Researcher: The target is an ACT domain-containing protein from Alphaproteobacteria: MRADPSGAAAPSQATASAPHPHRVTCFAIRACADPGLMPRVLEVFAKRSLTPERWHADRMGPERDELAIDVQVADLSQHESAFLARLLRQIWGVEAVLTSDKDFA

The starting minibinder is: MLEVEFEIIIKKRNGKEKELTLFIVSDIDDKKEAKAKNMLEAANLLAELFKNDKDIEGITLEPKKVRKGKKPKKSYTLKDGKLEIIEQ

Backbone model:
């Protein structure tokens, strides 16, 4: 009896994309309650053709004289995140910018 | 010409929320550029609302779908700090 020469089927070329890690950078911005800050913050991203997945602003502070702004942007490198945070800190009326990343891997 | 859909949530001081869907059409044919520019335009409108309505505690803006745009049947303007629909 001869053993069948089964060619193990050559593995088909993997053409499907595997899910890859995906990073969402959250920019937490504390600023004075100047309505012009809303578009000025967003303009930093728009000039680079970046569209946040979410943009949120709350009034805060005991006299409701501050804004807490949350901007969430997908797929930024750490270098890009740091650069954008530096730009956001330079906006007149911005008091603090904190970044955090969420990885979905 | 591309239309970008935005979901907007406006939270008032009384804790109630309103959900709005805003469509902005631009002459931009690039999807990435249209989303970014139209989102900035939405933010400008929302800044006026925030300025003129002290009862607004917070606003959320999220871009959703992008599709081929047509001449809009309705448009929006701000009057007295409120979004109003202008029929065409």
């Amino acid at each position: 009896m001869r053993a069948d020469p089964s060619g193990a089927a050559a593995p088909s070329q993997a053409t499907a994309s595997a899910p890859h890690p995906h990073r969402v950078t959250c920019f937490a911005i504390r600023a004075c309650a100047d309505p012009g800050l809303m578009p000025r913050v967003l303009e930093v991203f728009a000039k680079r053709s970046l569209t946040p997945e979410r943009w949120h602003a709350d009034r805060m502070g005991p006299e409701r004289d501050e804004l807490a702004i949350d901007v969430q942007v997908a797929d930024l490198s750490q270098h890009e995140s740091a650069f954008l945070a530096r730009l956001l800190r330079q906006i007149w009326g911005v008091e603090a910018v904190l970044t955090s990343d969420k990885d979905f891997a | 010409m591309l239309e970008v859909e935005f979901e907007i949530i406006i939270k008032k001081r009384n804790g109630k929320e309103k959900e709005l869907t805003l469509f902005i059409v631009s002459d931009i044919d690039d999807k990435k550029e249209a989303k970014a520019k139209n989102m900035l335009e939405a933010a400008n409108l929302l800044a006026e609302l925030f300025k003129n309505d002290k009862d607004i505690e917070g606003i959320t803006l999220e871009p959703k779908k992008v599709r081929k745009g047509k001449k809009p049947k309705k448009s929006y303007t701000l009057k007295d700090g409120k979004l109003e629909i202008i029929e065409q």

Where do they meet?

Modeller: The binder's first helix lies against the target's helix around Met38, Pro39, Leu42 and Ala46, and the loop after it. The binder's third strand pairs with the target's strand from Trp55 to Arg59, with target Arg54 and Arg64 nearby. All structures and binding changes here are computed, not measured.

Researcher: What is your verdict on Lys32Leu, Lys54Arg and Ile56Met in the binder: help, hindrance or neither?

Modeller: A large predicted hindrance, with no reliable placement on the target. Originally, binder Lys32 touches target Ser49, while the loop backbone at Lys54 and Ile56 hydrogen-bonds to target Arg64. No single substitution can be blamed.

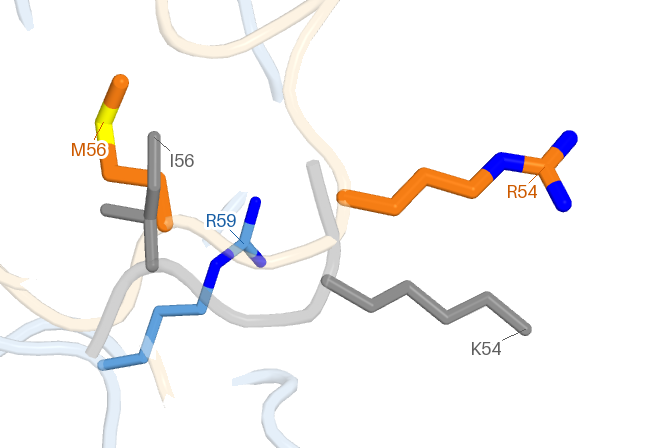
Ile56Met and Lys54Arg near target Arg59, with old side chains gray, new ones orange and target residues blue. These views use one predicted model apiece and draw its polar contacts as dashes; the text follows the consensus of the predictions, so the two can differ.

Researcher: Would Met39Asp, Leu40Ala and Gly58Tyr be preferred over the starting design?

Modeller: No, predicted binding is far worse, and the arrangement becomes uncertain. Binder Met39 and Leu40 both cover target Leu42, so charging one and shortening the other plausibly spoils a hydrophobic patch. Tyrosine also adds bulk where the binder's glycine only grazes the target's strand.

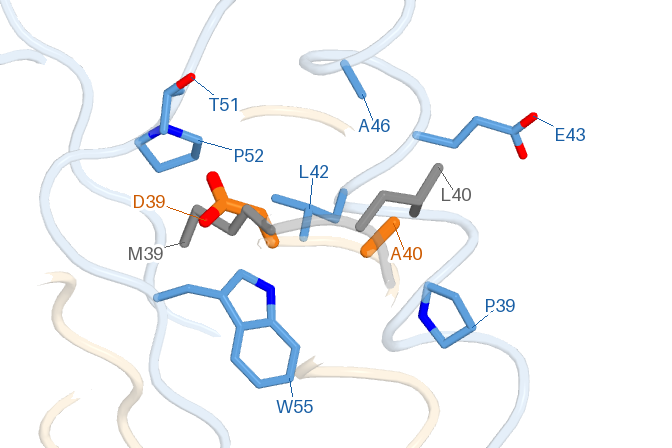
Leu40Ala and Met39Asp, overlaid on the earlier pose, near target Pro39, Leu42 and Thr51.

Researcher: Choose a label for Glu57Asp: beneficial, detrimental or neutral.

Modeller: Beneficial, by prediction, making this the best design so far. Like glutamate, the binder's aspartate pairs its backbone with target Arg59 and forms a salt bridge with target Arg64. The shorter side chain may hold that bridge with less flexibility, though the contacts alone don't explain the gain.

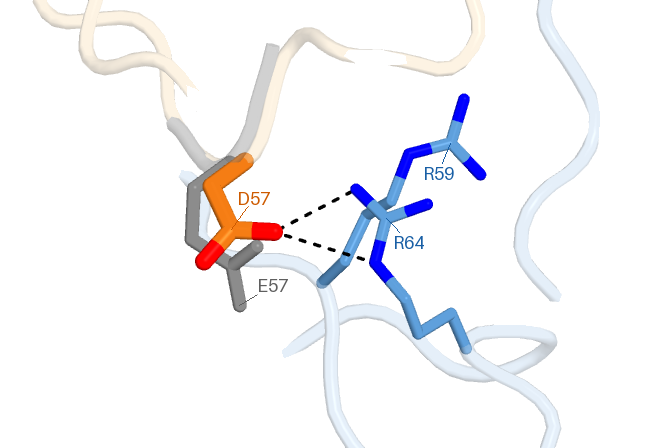
Glu57Asp beside target Arg59 and Arg64.

Researcher: Is a design with Ala36Ser, Met39Leu and Asp57Glu going to bind worse?

Modeller: Yes, far worse in the prediction, with no dependable complex. Binder Ala36 nestles against target Ala46 and Ser49, and Met39 reaches target Leu42, Thr51 and Pro52. A hydroxyl or a branched chain might fit poorly there, but the return to glutamate confounds this.

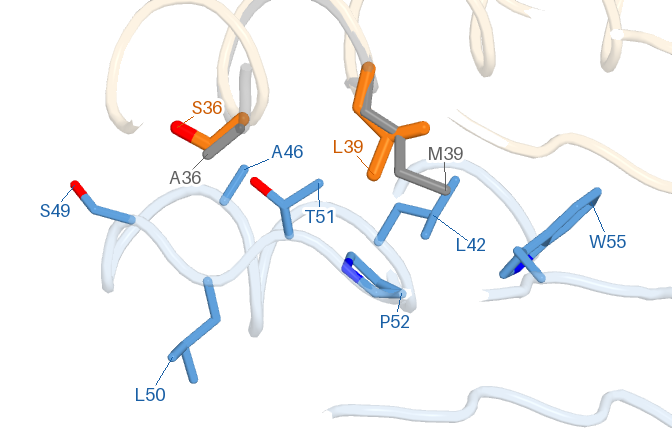
Ala36Ser and Met39Leu near target Leu42, Ala46 and Thr51.

Researcher: Do Phe50Ala, Ile59Phe and Glu62Ser make a stronger binder?

Modeller: No, a much weaker one is predicted. Binder Phe50 rests against target Pro35, Arg59 and Leu67, whereas alanine only brushes Met38. Serine gives up the salt bridge to target Arg54. The binder's new Phe59 keeps the strand pairing and reaches target Met38, but that apparently cannot compensate.

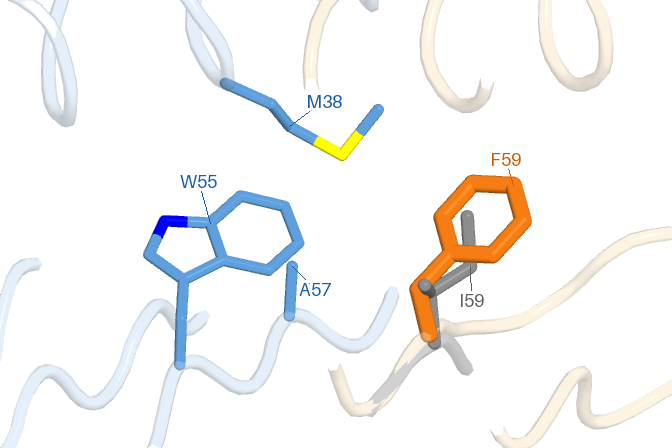
Ile59Phe beside target Met38, Trp55 and Ala57.

Researcher: Were the binder to carry Lys11Arg, how would it fare?

Modeller: Likely on par with the best design so far, so it isn't kept. The lysine, in the binder's first strand, has no consistent target contact. Arginine forms a salt bridge with target Asp58, but the cost of removing water from both charges may cancel the benefit.

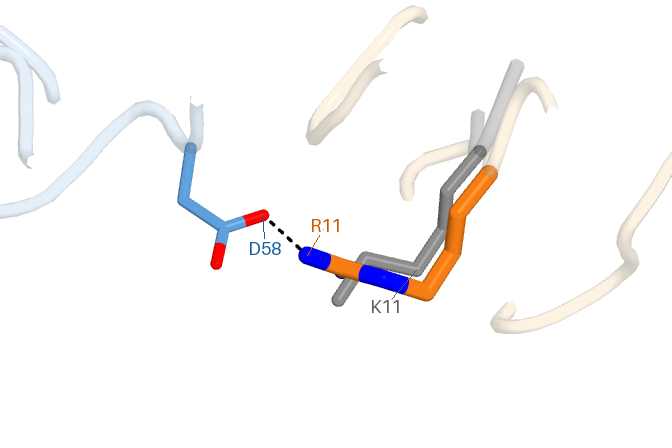
Lys11Arg beside target Asp58.

Researcher: Do Ile9Thr, Lys35Arg and Asp57Glu help, hinder or neither?

Modeller: They are predicted to hinder. Binder position 9 stays off the interface, 35 still touches target Thr51, and 57 still bridges to target Arg64. Binder Ala43 loses target Leu42, and Phe50 loses target Pro35. The result fits a preference for aspartate at 57 without isolating it.

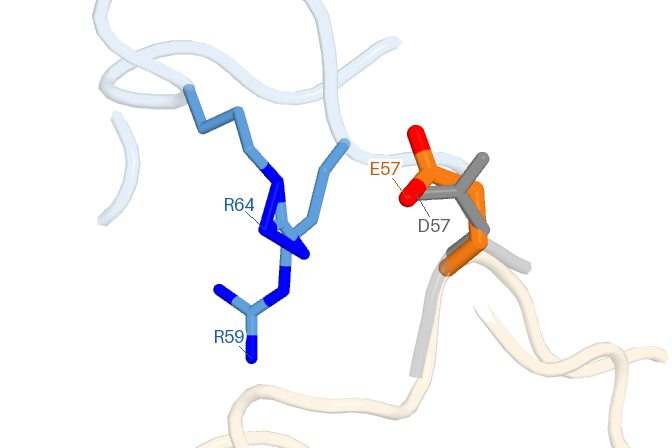
Asp57Glu near target Arg59 and Arg64, with the old binder overlaid on the new pose.

Researcher: Would Lys11Gln, Met39Gln and Ala43Glu be preferred over the best design so far?

Modeller: No, computed binding is far worse, with no convincing docking. Binder Ala43 faces target Met38, Pro39 and Leu42, which offer nothing to balance a charge. Glutamine at 39 puts further polarity beside that leucine. Either could contribute, as could losing the binder's Lys11.

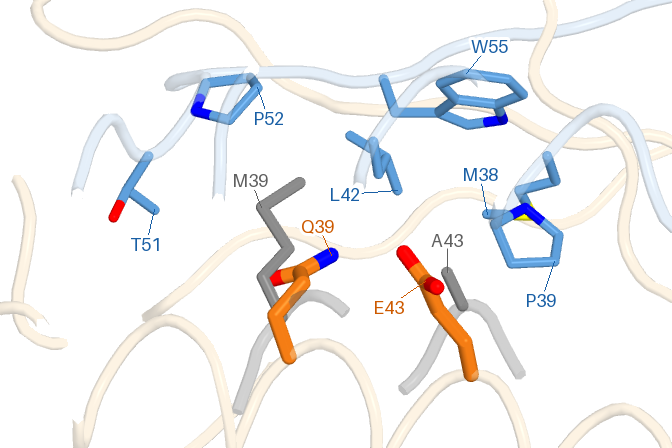
Met39Gln and Ala43Glu, overlaid on the earlier pose, near target Met38, Pro39 and Leu42.

Researcher: Which label fits Ala47Ile: beneficial, detrimental or neutral?

Modeller: Detrimental, as modelled. The alanine touches target Pro39, and isoleucine reaches Pro35 too. However, binder Ala43 loses target Pro39 and Phe50 loses target Pro35, suggesting that the branched side chain displaces its neighbours on the helix.

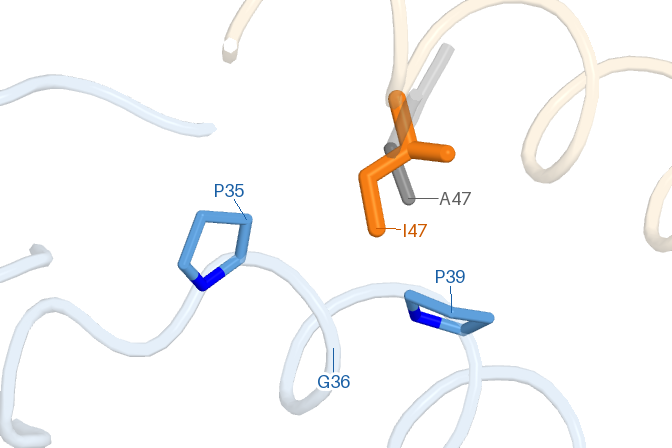
Ala47Ile beside target Pro35, Gly36 and Pro39.

Researcher: Is Phe50Met going to bind worse?

Modeller: No, about equally in the prediction, and phenylalanine stays. Methionine keeps target Pro35 and Arg59, trades Leu67 for Met38, and adds a backbone hydrogen bond to Arg59. A sizeable nonpolar side chain seems sufficient here, even without a ring.

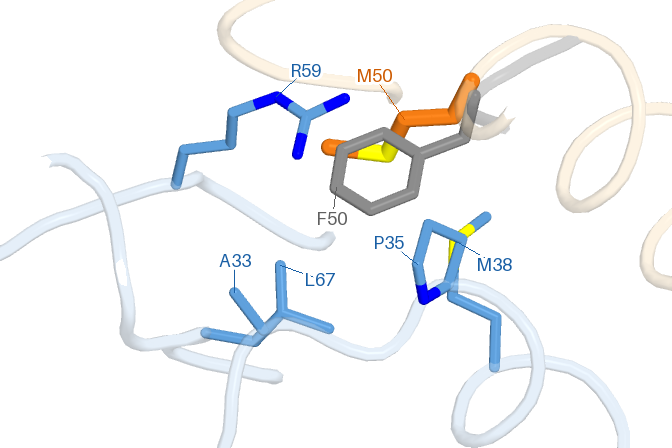
Phe50Met among target Pro35, Met38, Arg59 and Leu67.

Researcher: Is a design with Ala36Gln, Leu61Met and Glu62His a stronger binder?

Modeller: No, it is predicted to be far weaker, and its position is unresolved. Glutamine may crowd the close approach of binder Ala36, whose backbone hydrogen-bonds to target Thr51. The other substitutions alter a leucine lying against target Met38 and Trp55, and remove the charge paired with target Arg54.

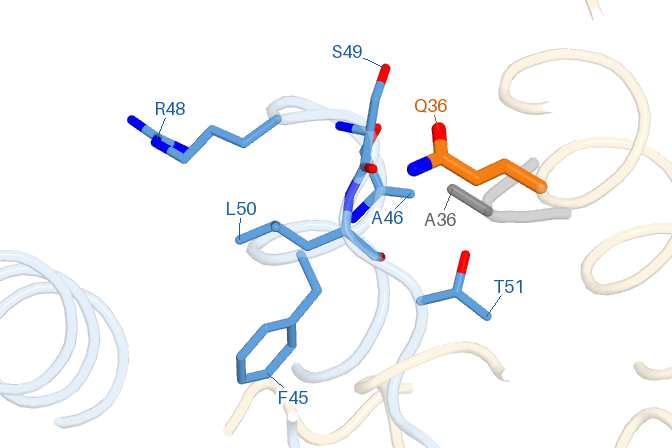
Ala36Gln, overlaid on the earlier pose, near target Ala46, Ser49 and Thr51.

Researcher: How would the binder fare with Ala36Gln, Ala43Trp and Ile56Trp?

Modeller: Likely far worse than the best design so far, with no trustworthy binding geometry. Both alanines sit close against the target's helix, and Ile56 lies in the binder loop that holds target Arg59 and Arg64. Crowding is plausible, though its source is unclear.

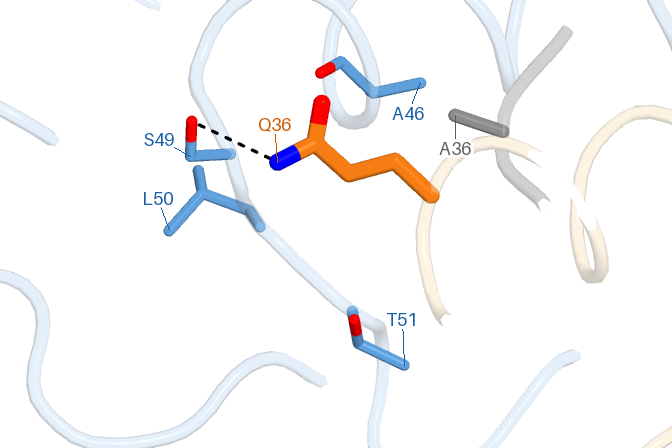
Ala36Gln near target Ala46, Ser49, Leu50 and Thr51.

Researcher: And your verdict on Lys32Pro: help, hindrance or neither?

Modeller: A large predicted hindrance, leaving the binder without a settled position. Lys32 sits early in the binder's helix, against target Ser49. Proline lacks a backbone amide hydrogen and restricts the chain, so it may distort the helix as well as remove that contact.

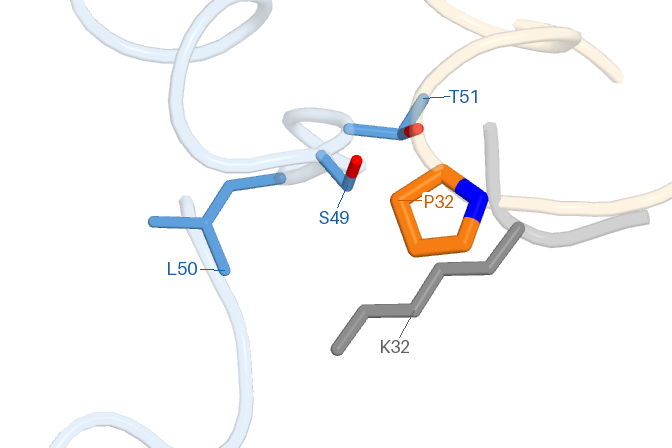
Lys32Pro, overlaid on the earlier pose, near target Ser49, Leu50 and Thr51.

Researcher: Would Lys11Ile, Ile56Asp and Glu62Lys be preferred?

Modeller: No, the best design so far is predicted to bind far better, and this one has no clear fit. Lysine at binder position 62 would face target Arg54, turning attraction into repulsion. Aspartate at 56 might unsettle the loop bonded to target Arg64. Their effects can't be separated from that of Lys11Ile.

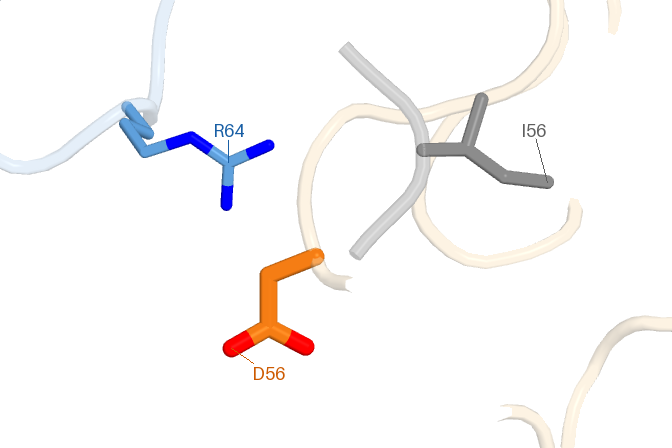
Ile56Asp, overlaid on the earlier pose, near target Arg64.

Researcher: Is Leu40Arg beneficial, detrimental or neutral?

Modeller: Strongly detrimental, by prediction. Leucine spans target Pro39, Leu42, Glu43 and Ala46. Arginine gains a salt bridge to target Glu43 but abandons Pro39 and Leu42, and binder Glu62 loses its bridge to target Arg54. Hydrophobic coverage appears to matter more here than a new charge pair.

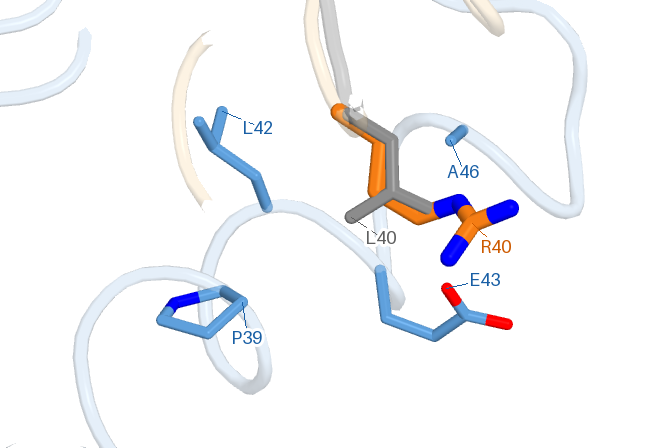
Leu40Arg beside target Pro39, Leu42, Glu43 and Ala46.

Researcher: Is Lys11Leu going to bind worse?

Modeller: Yes, it is computed to be far worse. Neither side chain holds a lasting target contact, although binder Ala43 and Phe50 slip off target Pro39 and Pro35. That hardly explains so large a drop. Since arginine is tolerated, positive charge near target Asp58 may matter.

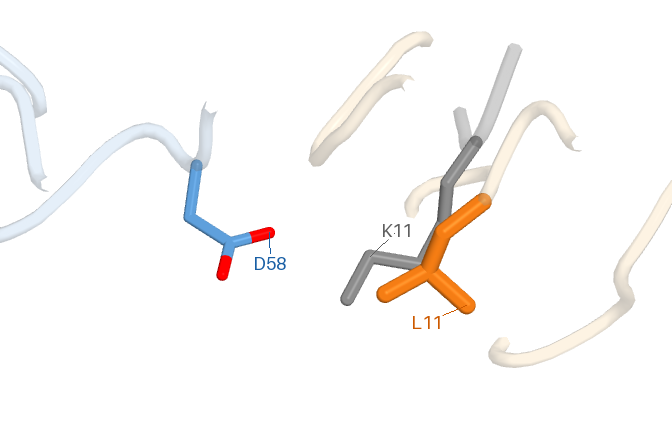
Lys11Leu near target Asp58.

Researcher: Does Thr60Asp make a stronger binder?

Modeller: No, a far weaker one is expected. Threonine lies against target Arg54 and hydrogen-bonds to target His56. Aspartate keeps that bond and forms a salt bridge with Arg54, but binder Glu62 loses its own. The two acids may compete for one arginine, and aspartate generally suits strands less well than threonine.

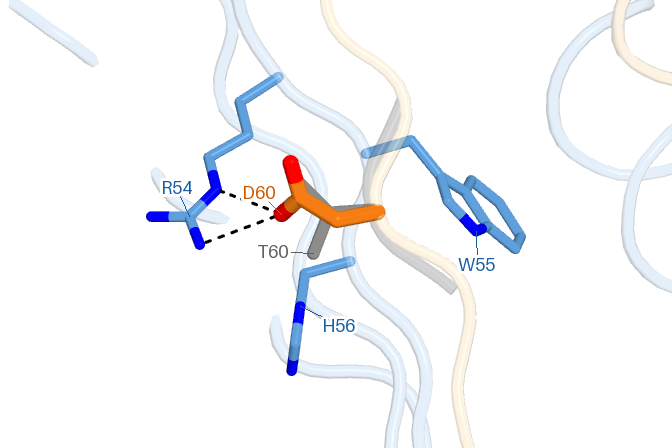
Thr60Asp beside target Arg54, Trp55 and His56.

Researcher: Were the binder to carry Lys31Glu, Ala43Leu and Gly58Ser, how would it fare?

Modeller: Likely far better than the best design so far, so all three are kept. Leucine retains target Met38 and Leu42 and exchanges Pro39 for Trp55, plausibly filling hydrophobic space between the target's helix and strand. Serine rests against target Asp58, which glycine only grazes, while binder position 31 stays off the interface. No substitution can take sole credit.

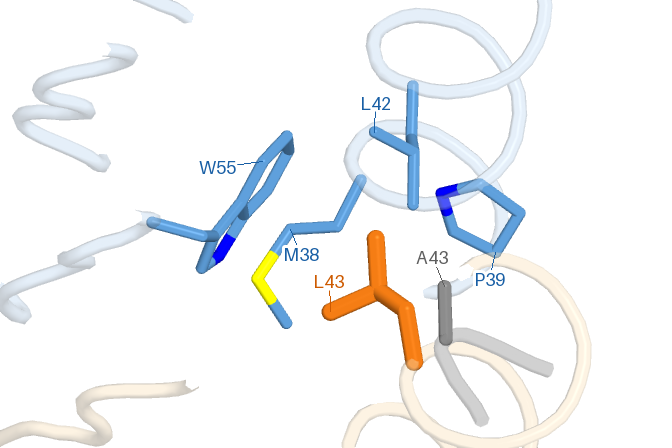
Ala43Leu among target Met38, Pro39, Leu42 and Trp55.

Researcher: Which design is best overall?

Modeller: That one, carrying Lys31Glu, Ala43Leu, Glu57Asp and Gly58Ser. It has a confidently modelled interface and is predicted to bind far better than the start. Its sequence is: MLEVEFEIIIKKRNGKEKELTLFIVSDIDDEKEAKAKNMLEALNLLAELFKNDKDIDSITLEPKKVRKGKKPKKSYTLKDGKLEIIEQ

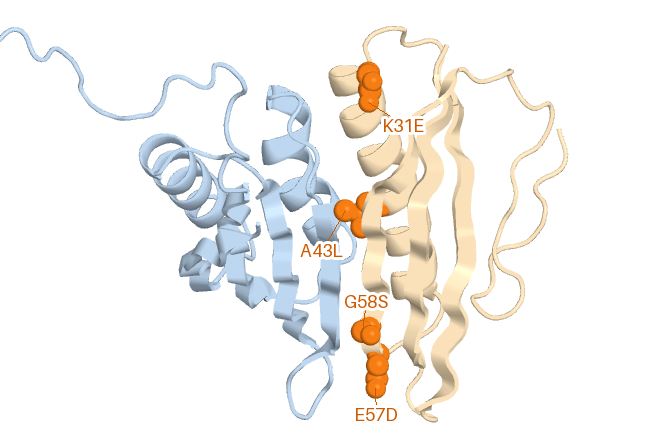
The whole final complex, with the target pale blue, the binder pale orange and side chains that differ from the start as orange spheres.

Researcher: What does this target want from a binder?

Modeller: The predictions favor a nonpolar helix face over target Met38, Pro39, Leu42 and Trp55. On the binder, that means leucine at 40, phenylalanine or methionine at 50, and a small residue at 47. Ala36, Met39 and Leu43 also seem to suit it, though that evidence comes from combined substitutions.

They also favor a binder strand paired with the target's, with Asp57 meeting target Arg64, Thr60 meeting target His56 and Glu62 meeting target Arg54. Binder position 11 does best with lysine or arginine.

In the binder, they argue against proline at 32, charge on the hydrophobic face, and a second acid at 60. A new salt bridge brings no predicted gain here when it costs existing contacts.